# Designing a minibinder against a Nitrosococcus zinc ribbon protein

The target is a zinc ribbon domain-containing protein from Nitrosococcus, possibly just one domain of it: MERCPNCGARYKGGRECHRCGMELSRLLHIESQAKRWEQVAVKRLAAGDREGAEVAVARSLALQRRPLALVLRAFVRQGGAE

The starting design is a helical minibinder: DDDLDEFFSKGSIAGFRTMAKMLDEVIDELDDPDEDTRKDAKLKVKVLGRLFKRLAKKNNGDSKDVKEMGKSFKKLEKKAQ

Structure prediction before any mutation:
């Protein structure tokens, strides 16, 4: 999370925005879970498990549209390669 | 942004911006104080290198933007060593 979704202030860490006081716990949890699935996808691709990586990418993107997950999805969709 | 799928089909500028943002995030992770984050970032670099190599081969390296991204990624791979 780069910026508070309520006021746009830079996120400085913690469970609340330092500027507006918005409670961020759910958004931070969703981001953490999306990152976990993203990491699973990377590990599966490293192991040659392309089908498993596609599933993990889809799960990550269902939670949050992250740049790495979008790139991995595009590569998997483009790849008919071994 | 849905334009990433069009990037690999059309070479759109929106796909390039998504790739650049992704690379910036991985660069930051390589310098993260957390050891597991740095380790995971190195694995991301390895996987992305393999995928970029296949992209360049499949597209015959025709796009200037794809060639420039490949050069930037090679520099990132050296940093990840």
């Amino acid at each position: 999370m780069e910026r508070c979704p309520n006021c746009g202030a830079r996120y400085k860490g913690g469970r609340e925005c330092h500027r507006c006081g918005m409670e961020l716990s759910r958004l931070l949890h969703i981001e953490s879970q999306a990152k976990r699935w993203e990491q699973v996808a990377v590990k599966r691709l490293a192991a040659g498990d392309r089908e498993g990586a596609e599933v993990a990418v889809a799960r990550s993107l269902a939670l949050q549209r992250r740049p790495l997950a979008l790139v991995l999805r595009a590569f998997v969709r483009q790849g008919g390669a071994e | 942004d849905d334009d990433l799928d069009e990037f690999f089909s059309k070479g759109s500028i929106a796909g390039f911006r998504t790739m650049a943002k992704m690379l910036d995030e991985v660069i930051d992770e390589l310098d993260d104080p957390d050891e597991d984050t740095r380790k995971d970032a190195k694995l991301k670099v390895k996987v992305l290198g393999r995928l970029f190599k296949r992209l360049a081969k499949k597209n015959n390296g025709d796009s200037k933007d794809v060639k420039e991204m490949g050069k930037s990624f090679k520099k990132l791979e050296k940093k990840a060593q």

The site is mostly helical. One target stretch presents V42, K43, L45 and A46, and another runs from P67 to Q78, with hydrophobic L68, L70, V71 and F75 alongside charged R73 and R77. Binder helices 1 and 2 face the latter stretch, while helix 3 spans both.

All structures and binding effects here are computed predictions, not measurements. Each variant is built on and compared with the template, the best design so far.

## Helices 1 and 2 along the P67–Q78 stretch

D5E+M22L leaves predicted binding essentially unchanged. The longer binder E5 keeps the salt bridge to target R77 and adds contact with A74. Leucine at 22 covers target P67, L68 and V71 just as methionine does. The starting design remains the template.

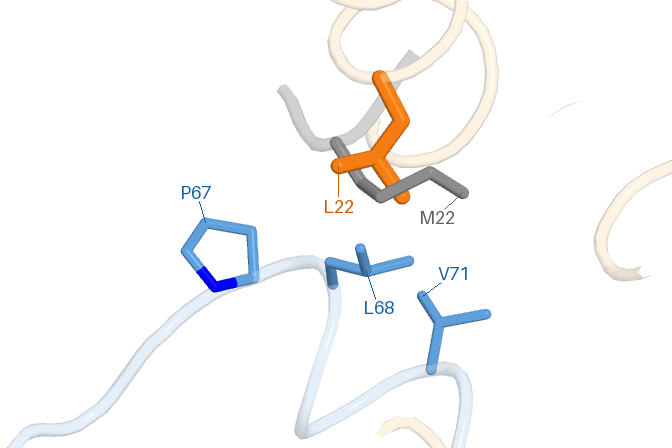
M22L beside target P67, L68 and V71, with the old side chain gray, the new one orange and target residues blue. These views use one predicted model apiece and draw its polar contacts as dashes; the text goes by what most predictions agree on, which may be fewer bonds.

With K21L+M22E+E25D, predicted binding is much weaker. All three original side chains rest against target P67, and none of their replacements does. Binder E22 retains only L68, and putting a charge against this nonpolar patch is a likely cost.

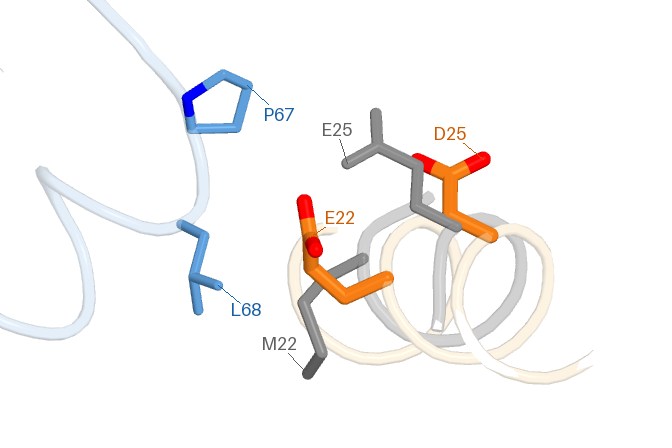
M22E and E25D near target P67 and L68, with the old binder superimposed on the new pose.

D2N+M19L ranks lower. Binder position 2 has no stable target contact in either form, while L19 only grazes the target V71 that methionine lies against. Binder F8 also loses target F75 and Q78. Poorer packing may outweigh the gains, which include a salt bridge from binder D40 to target K43.

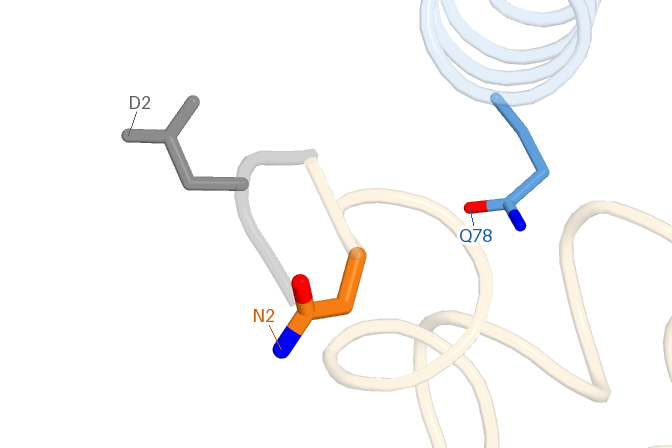
D2N near target Q78, with the old binder superimposed on the new pose.

F8Y+L48V is expected to be a far weaker binder, and it has no reliably modelled placement. In the template, binder F8 lies against target A74, F75 and Q78, and L48 against L68. Tyrosine adds a hydroxyl that may lack a partner, and the shorter valine could leave a gap.

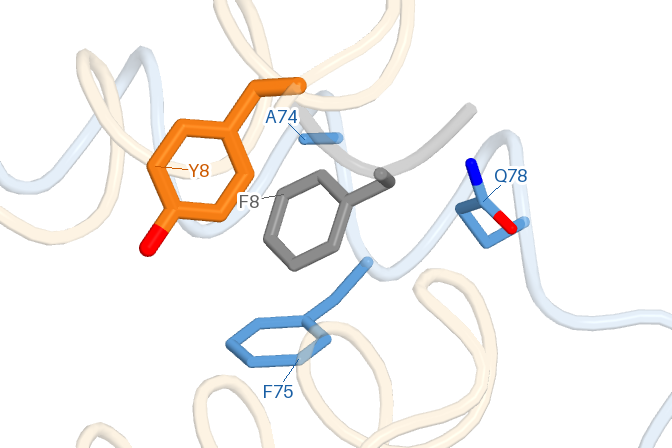
F8Y by target A74, F75 and Q78, with the variant overlaid on the template's pose.

## Helix 3 and the flanking contacts

D1V+K44P+V47L ranks far lower, and its position on the target is uncertain. Binder D1 only brushes the target, but K44 lies against target V42 and L68, and V47 against V42, L45 and A46. Proline probably disrupts helix 3, and leucine may crowd the space that valine fills.

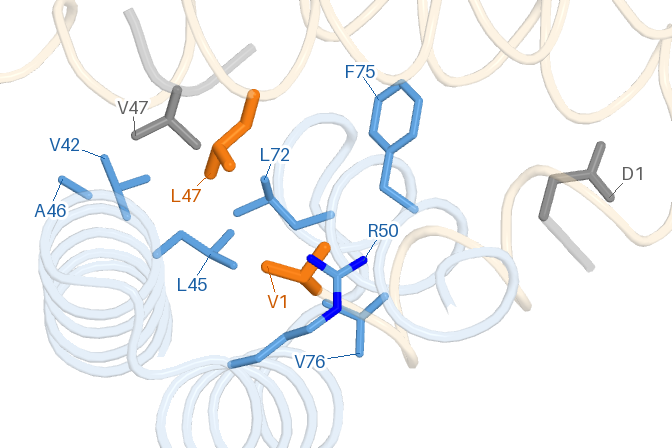
V47L and D1V, overlaid on the template's pose, with target residues including V42, L45, A46 and F75.

Predicted binding is sharply reduced for M19L+L43W+F52L, again without a dependable pose. The template uses binder M19 against target V71, L43 against V42, K43 and A46, and F52 against F75. Tryptophan may be too bulky at 43, while leucine at 52 gives up an aromatic contact.

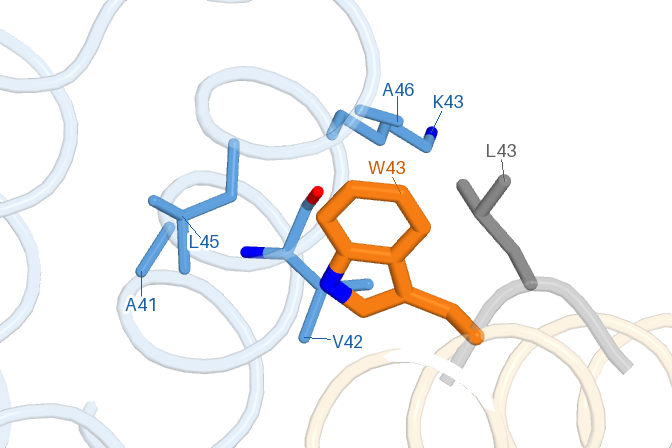
L43W by target V42, K43 and A46, with the variant overlaid on the template's pose.

D2E+T18V+M22F also ranks much lower and yields no trustworthy complex. Binder D2 has no lasting contact, whereas T18 touches target P67 and L70, and M22 covers P67, L68 and V71. Since leucine is tolerated at 22, a rigid ring may be the wrong shape, though the mutations are not separated.

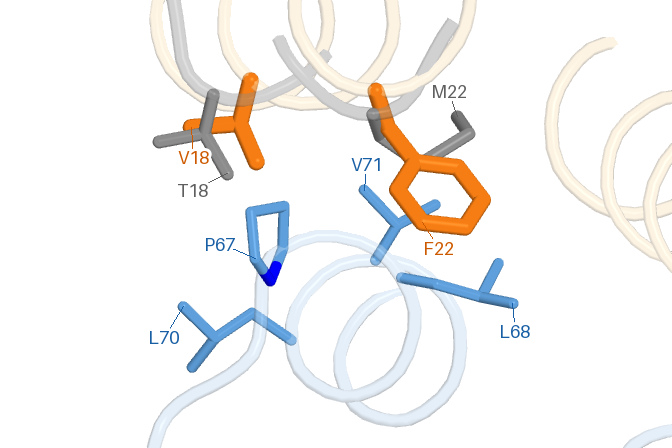
M22F and T18V by target P67, L68, L70 and V71, overlaid on the template's pose.

For E25A+V47T, predicted binding is far weaker and the docking is unresolved. Alanine removes most of the side chain that reaches target P67. Threonine resembles valine in shape but would bring a hydroxyl to nonpolar target V42, L45 and A46, where it is probably unwelcome.

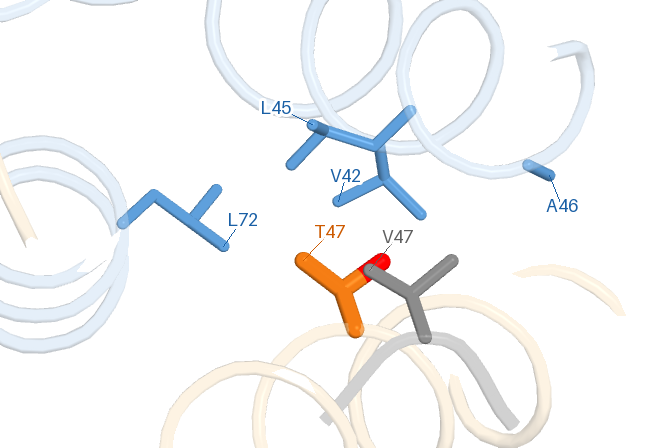
V47T by target V42, L45 and A46, with the variant overlaid on the template's pose.

K44W+L55V falls far below the template in rank, with no convincing binding mode. The slender chain of binder K44 fits against target V42 and L68, where tryptophan may not. Valine at 55 may fall short of target F75, and it is less suited to helices than leucine.

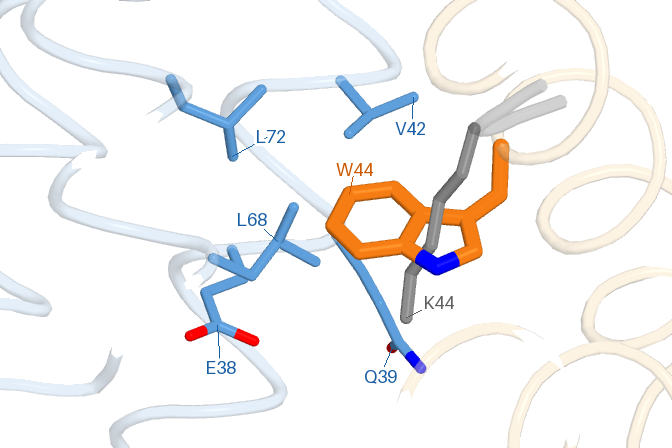
K44W among target residues including Q39, V42, L68 and L72.

## Around target F75, V42 and P67

F8H+R50L+L55E is expected to bind much more weakly and cannot be placed reliably. Binder F8 and L55 both contact target F75, and both become more polar. Leucine at 50 also cannot make arginine's side-chain hydrogen bond to the backbone of target L45. Any of these could contribute.

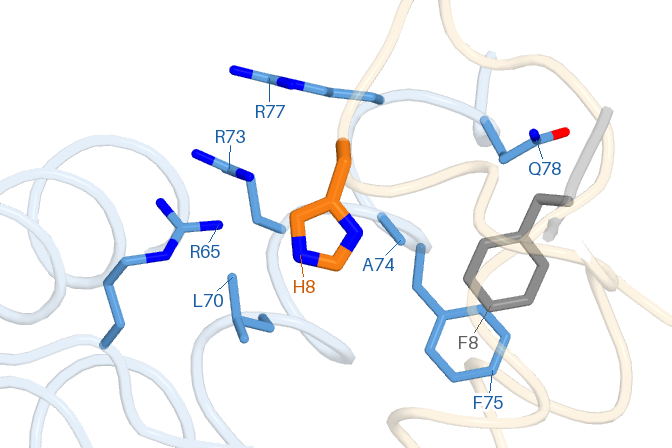
F8H by target A74, F75 and Q78, with the variant overlaid on the template's pose.

F8L+K21L+E25R ranks far lower, with the pose again in doubt. Leucine keeps binder position 8 hydrophobic but removes the ring beside target F75. The other mutations alter side chains on target P67, so the result does not isolate the value of that ring.

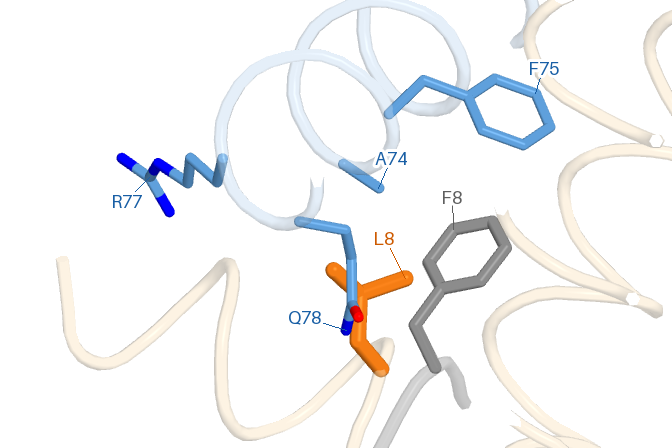
F8L by target A74, F75, R77 and Q78, with the variant overlaid on the template's pose.

With D40M+R54H, predicted binding is improved. Binder D40 only skims target Q39 and K43, whereas methionine settles against both and reaches V42, plausibly extending the nonpolar interface. Binder H54 rests on target G80, where arginine has only a glancing contact with E82. Binder T18 loses target P67 and V47 loses V42, but the pair of mutations wins overall and this variant becomes the template.

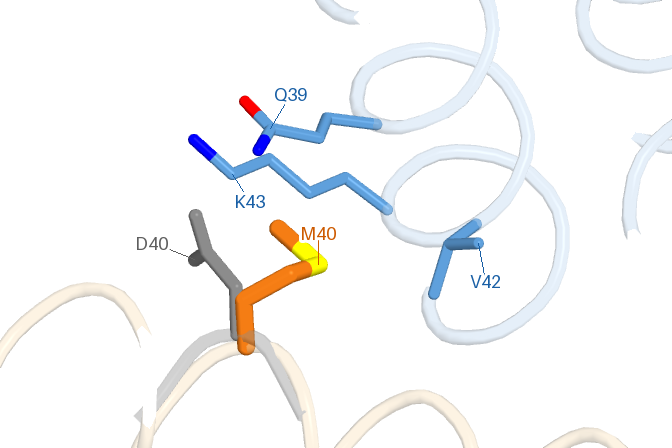
D40M beside target Q39, V42 and K43.

F8Q+T18W+H54S ranks below the new template. Binder W18 adds target P67 to its L70 contact, but Q8 gives up A74, F75 and Q78 and merely grazes R77. The small S54 loses target G80. The extra bulk at 18 apparently cannot repay these losses.

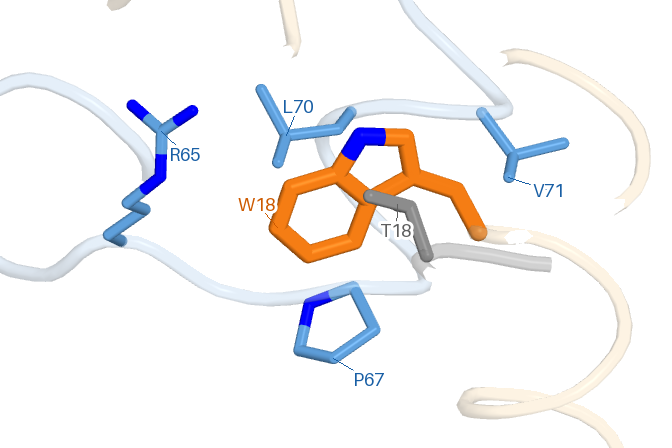
T18W beside target R65, P67, L70 and V71.

Predicted binding is much weaker for E25K+L43W+V47D, which has no well-defined pose. Aspartate at binder 47 would place a charge against target L45 and A46, probably at considerable cost. Tryptophan again replaces L43 beside target V42, and the charge beside target P67 is reversed.

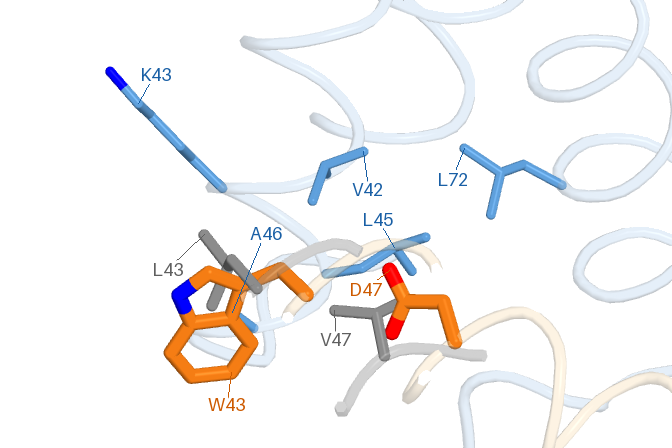
V47D and L43W by target V42, K43, L45 and A46, overlaid on the template's pose.

## Target V71 and the polar edge at Q78

L4I+M22L+L51M is expected to be a stronger binder. Binder I4 keeps target L70 and V71 but lets go of A74, and L22 preserves methionine's contacts. Binder M51 keeps target F75 and trades A81 for V71 and L72, suggesting a fuller fit to the hydrophobic face, though no mutation is tested alone.

Elsewhere, binder F8 gains target V71, and D5 forms a salt bridge with R73 and a backbone hydrogen bond to Q78. Binder K21 and E25 leave target P67, and T18 leaves L70. This variant becomes the template.

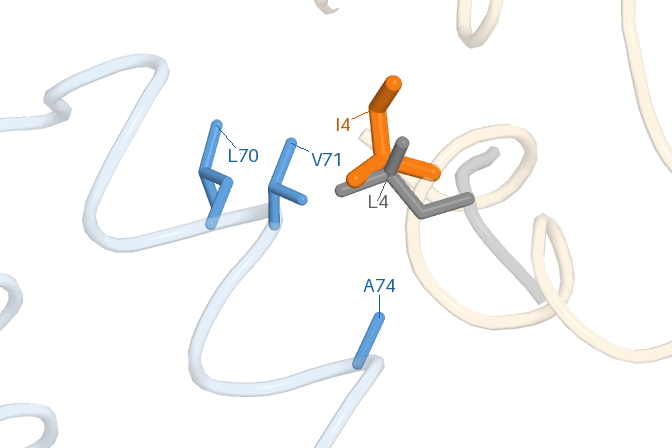
L4I beside target L70, V71 and A74.

D5E+S9E reduces predicted binding. Binder E5 pairs with target R77 instead of R73. The backbone hydrogen bonds from binder positions 5, 8 and 9 to target Q78 disappear, as does the bond from H54 to its backbone. A new bond from binder K58 to Q78 seems insufficient compensation.

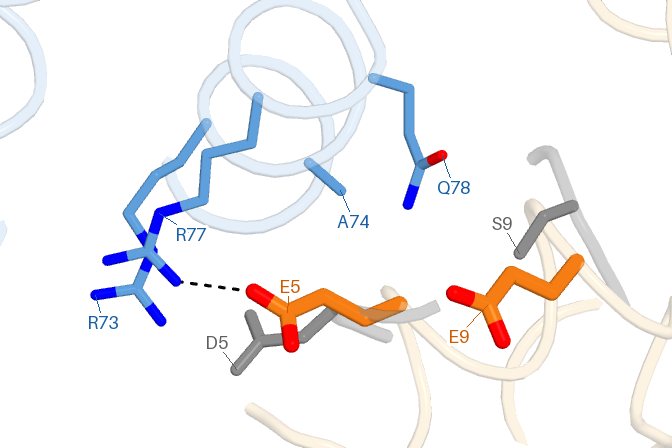
D5E and S9E near target R73, A74, R77 and Q78.

With D5E+D65E, predicted binding is about the same, and the template stays. Binder E5 again switches to target R77, but here keeps its backbone hydrogen bond to Q78. Position 65, on helix 4, makes no lasting target contact with either side chain. Because D5E is tolerated here, S9E is the likelier cause of the preceding loss.

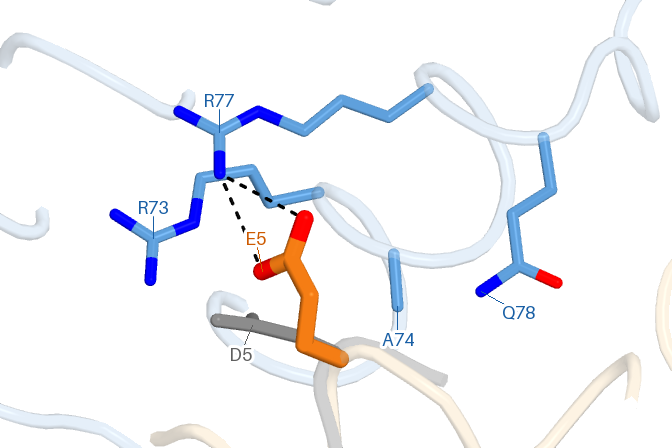
D5E near target R73, A74, R77 and Q78.

## What the target asks of a binder

The best design carries L4I+M22L+D40M+L51M+R54H. It ranks far above the start, and its interface is predicted with confidence: DDDIDEFFSKGSIAGFRTMAKLLDEVIDELDDPDEDTRKMAKLKVKVLGRMFKHLAKKNNGDSKDVKEMGKSFKKLEKKAQ

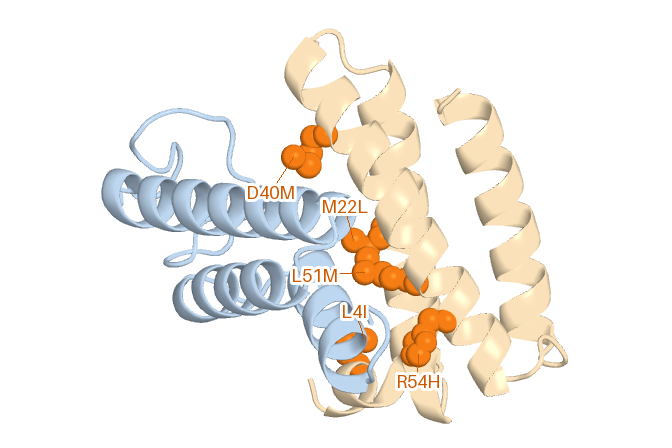
The final complex, with the target pale blue, the binder pale orange and side chains that differ from the start as orange spheres.

The predictions favor hydrophobic coverage of target V71 and its neighbors by binder I4, F8, M19, L22 and M51. Position 22 accepts methionine or leucine, while every variant replacing F8 or M19 ranks lower. On the other target helix, they favor methionine at binder 40, leucine at 43, the slim lysine chain at 44 and valine at 47.

At the edges, the predictions favor an acidic side chain at binder 5 for target R73 or R77, a small serine at 9 beside Q78, arginine at 50 for the L45 backbone, and histidine at 54 by F75, Q78 and G80.

They disfavor polar or charged side chains at binder 8, 22 and 47, bulky rings at 22, 43 and 44, glutamate at 9, and proline within helix 3. Because the mutations come in groups, these preferences are inferences about individual positions.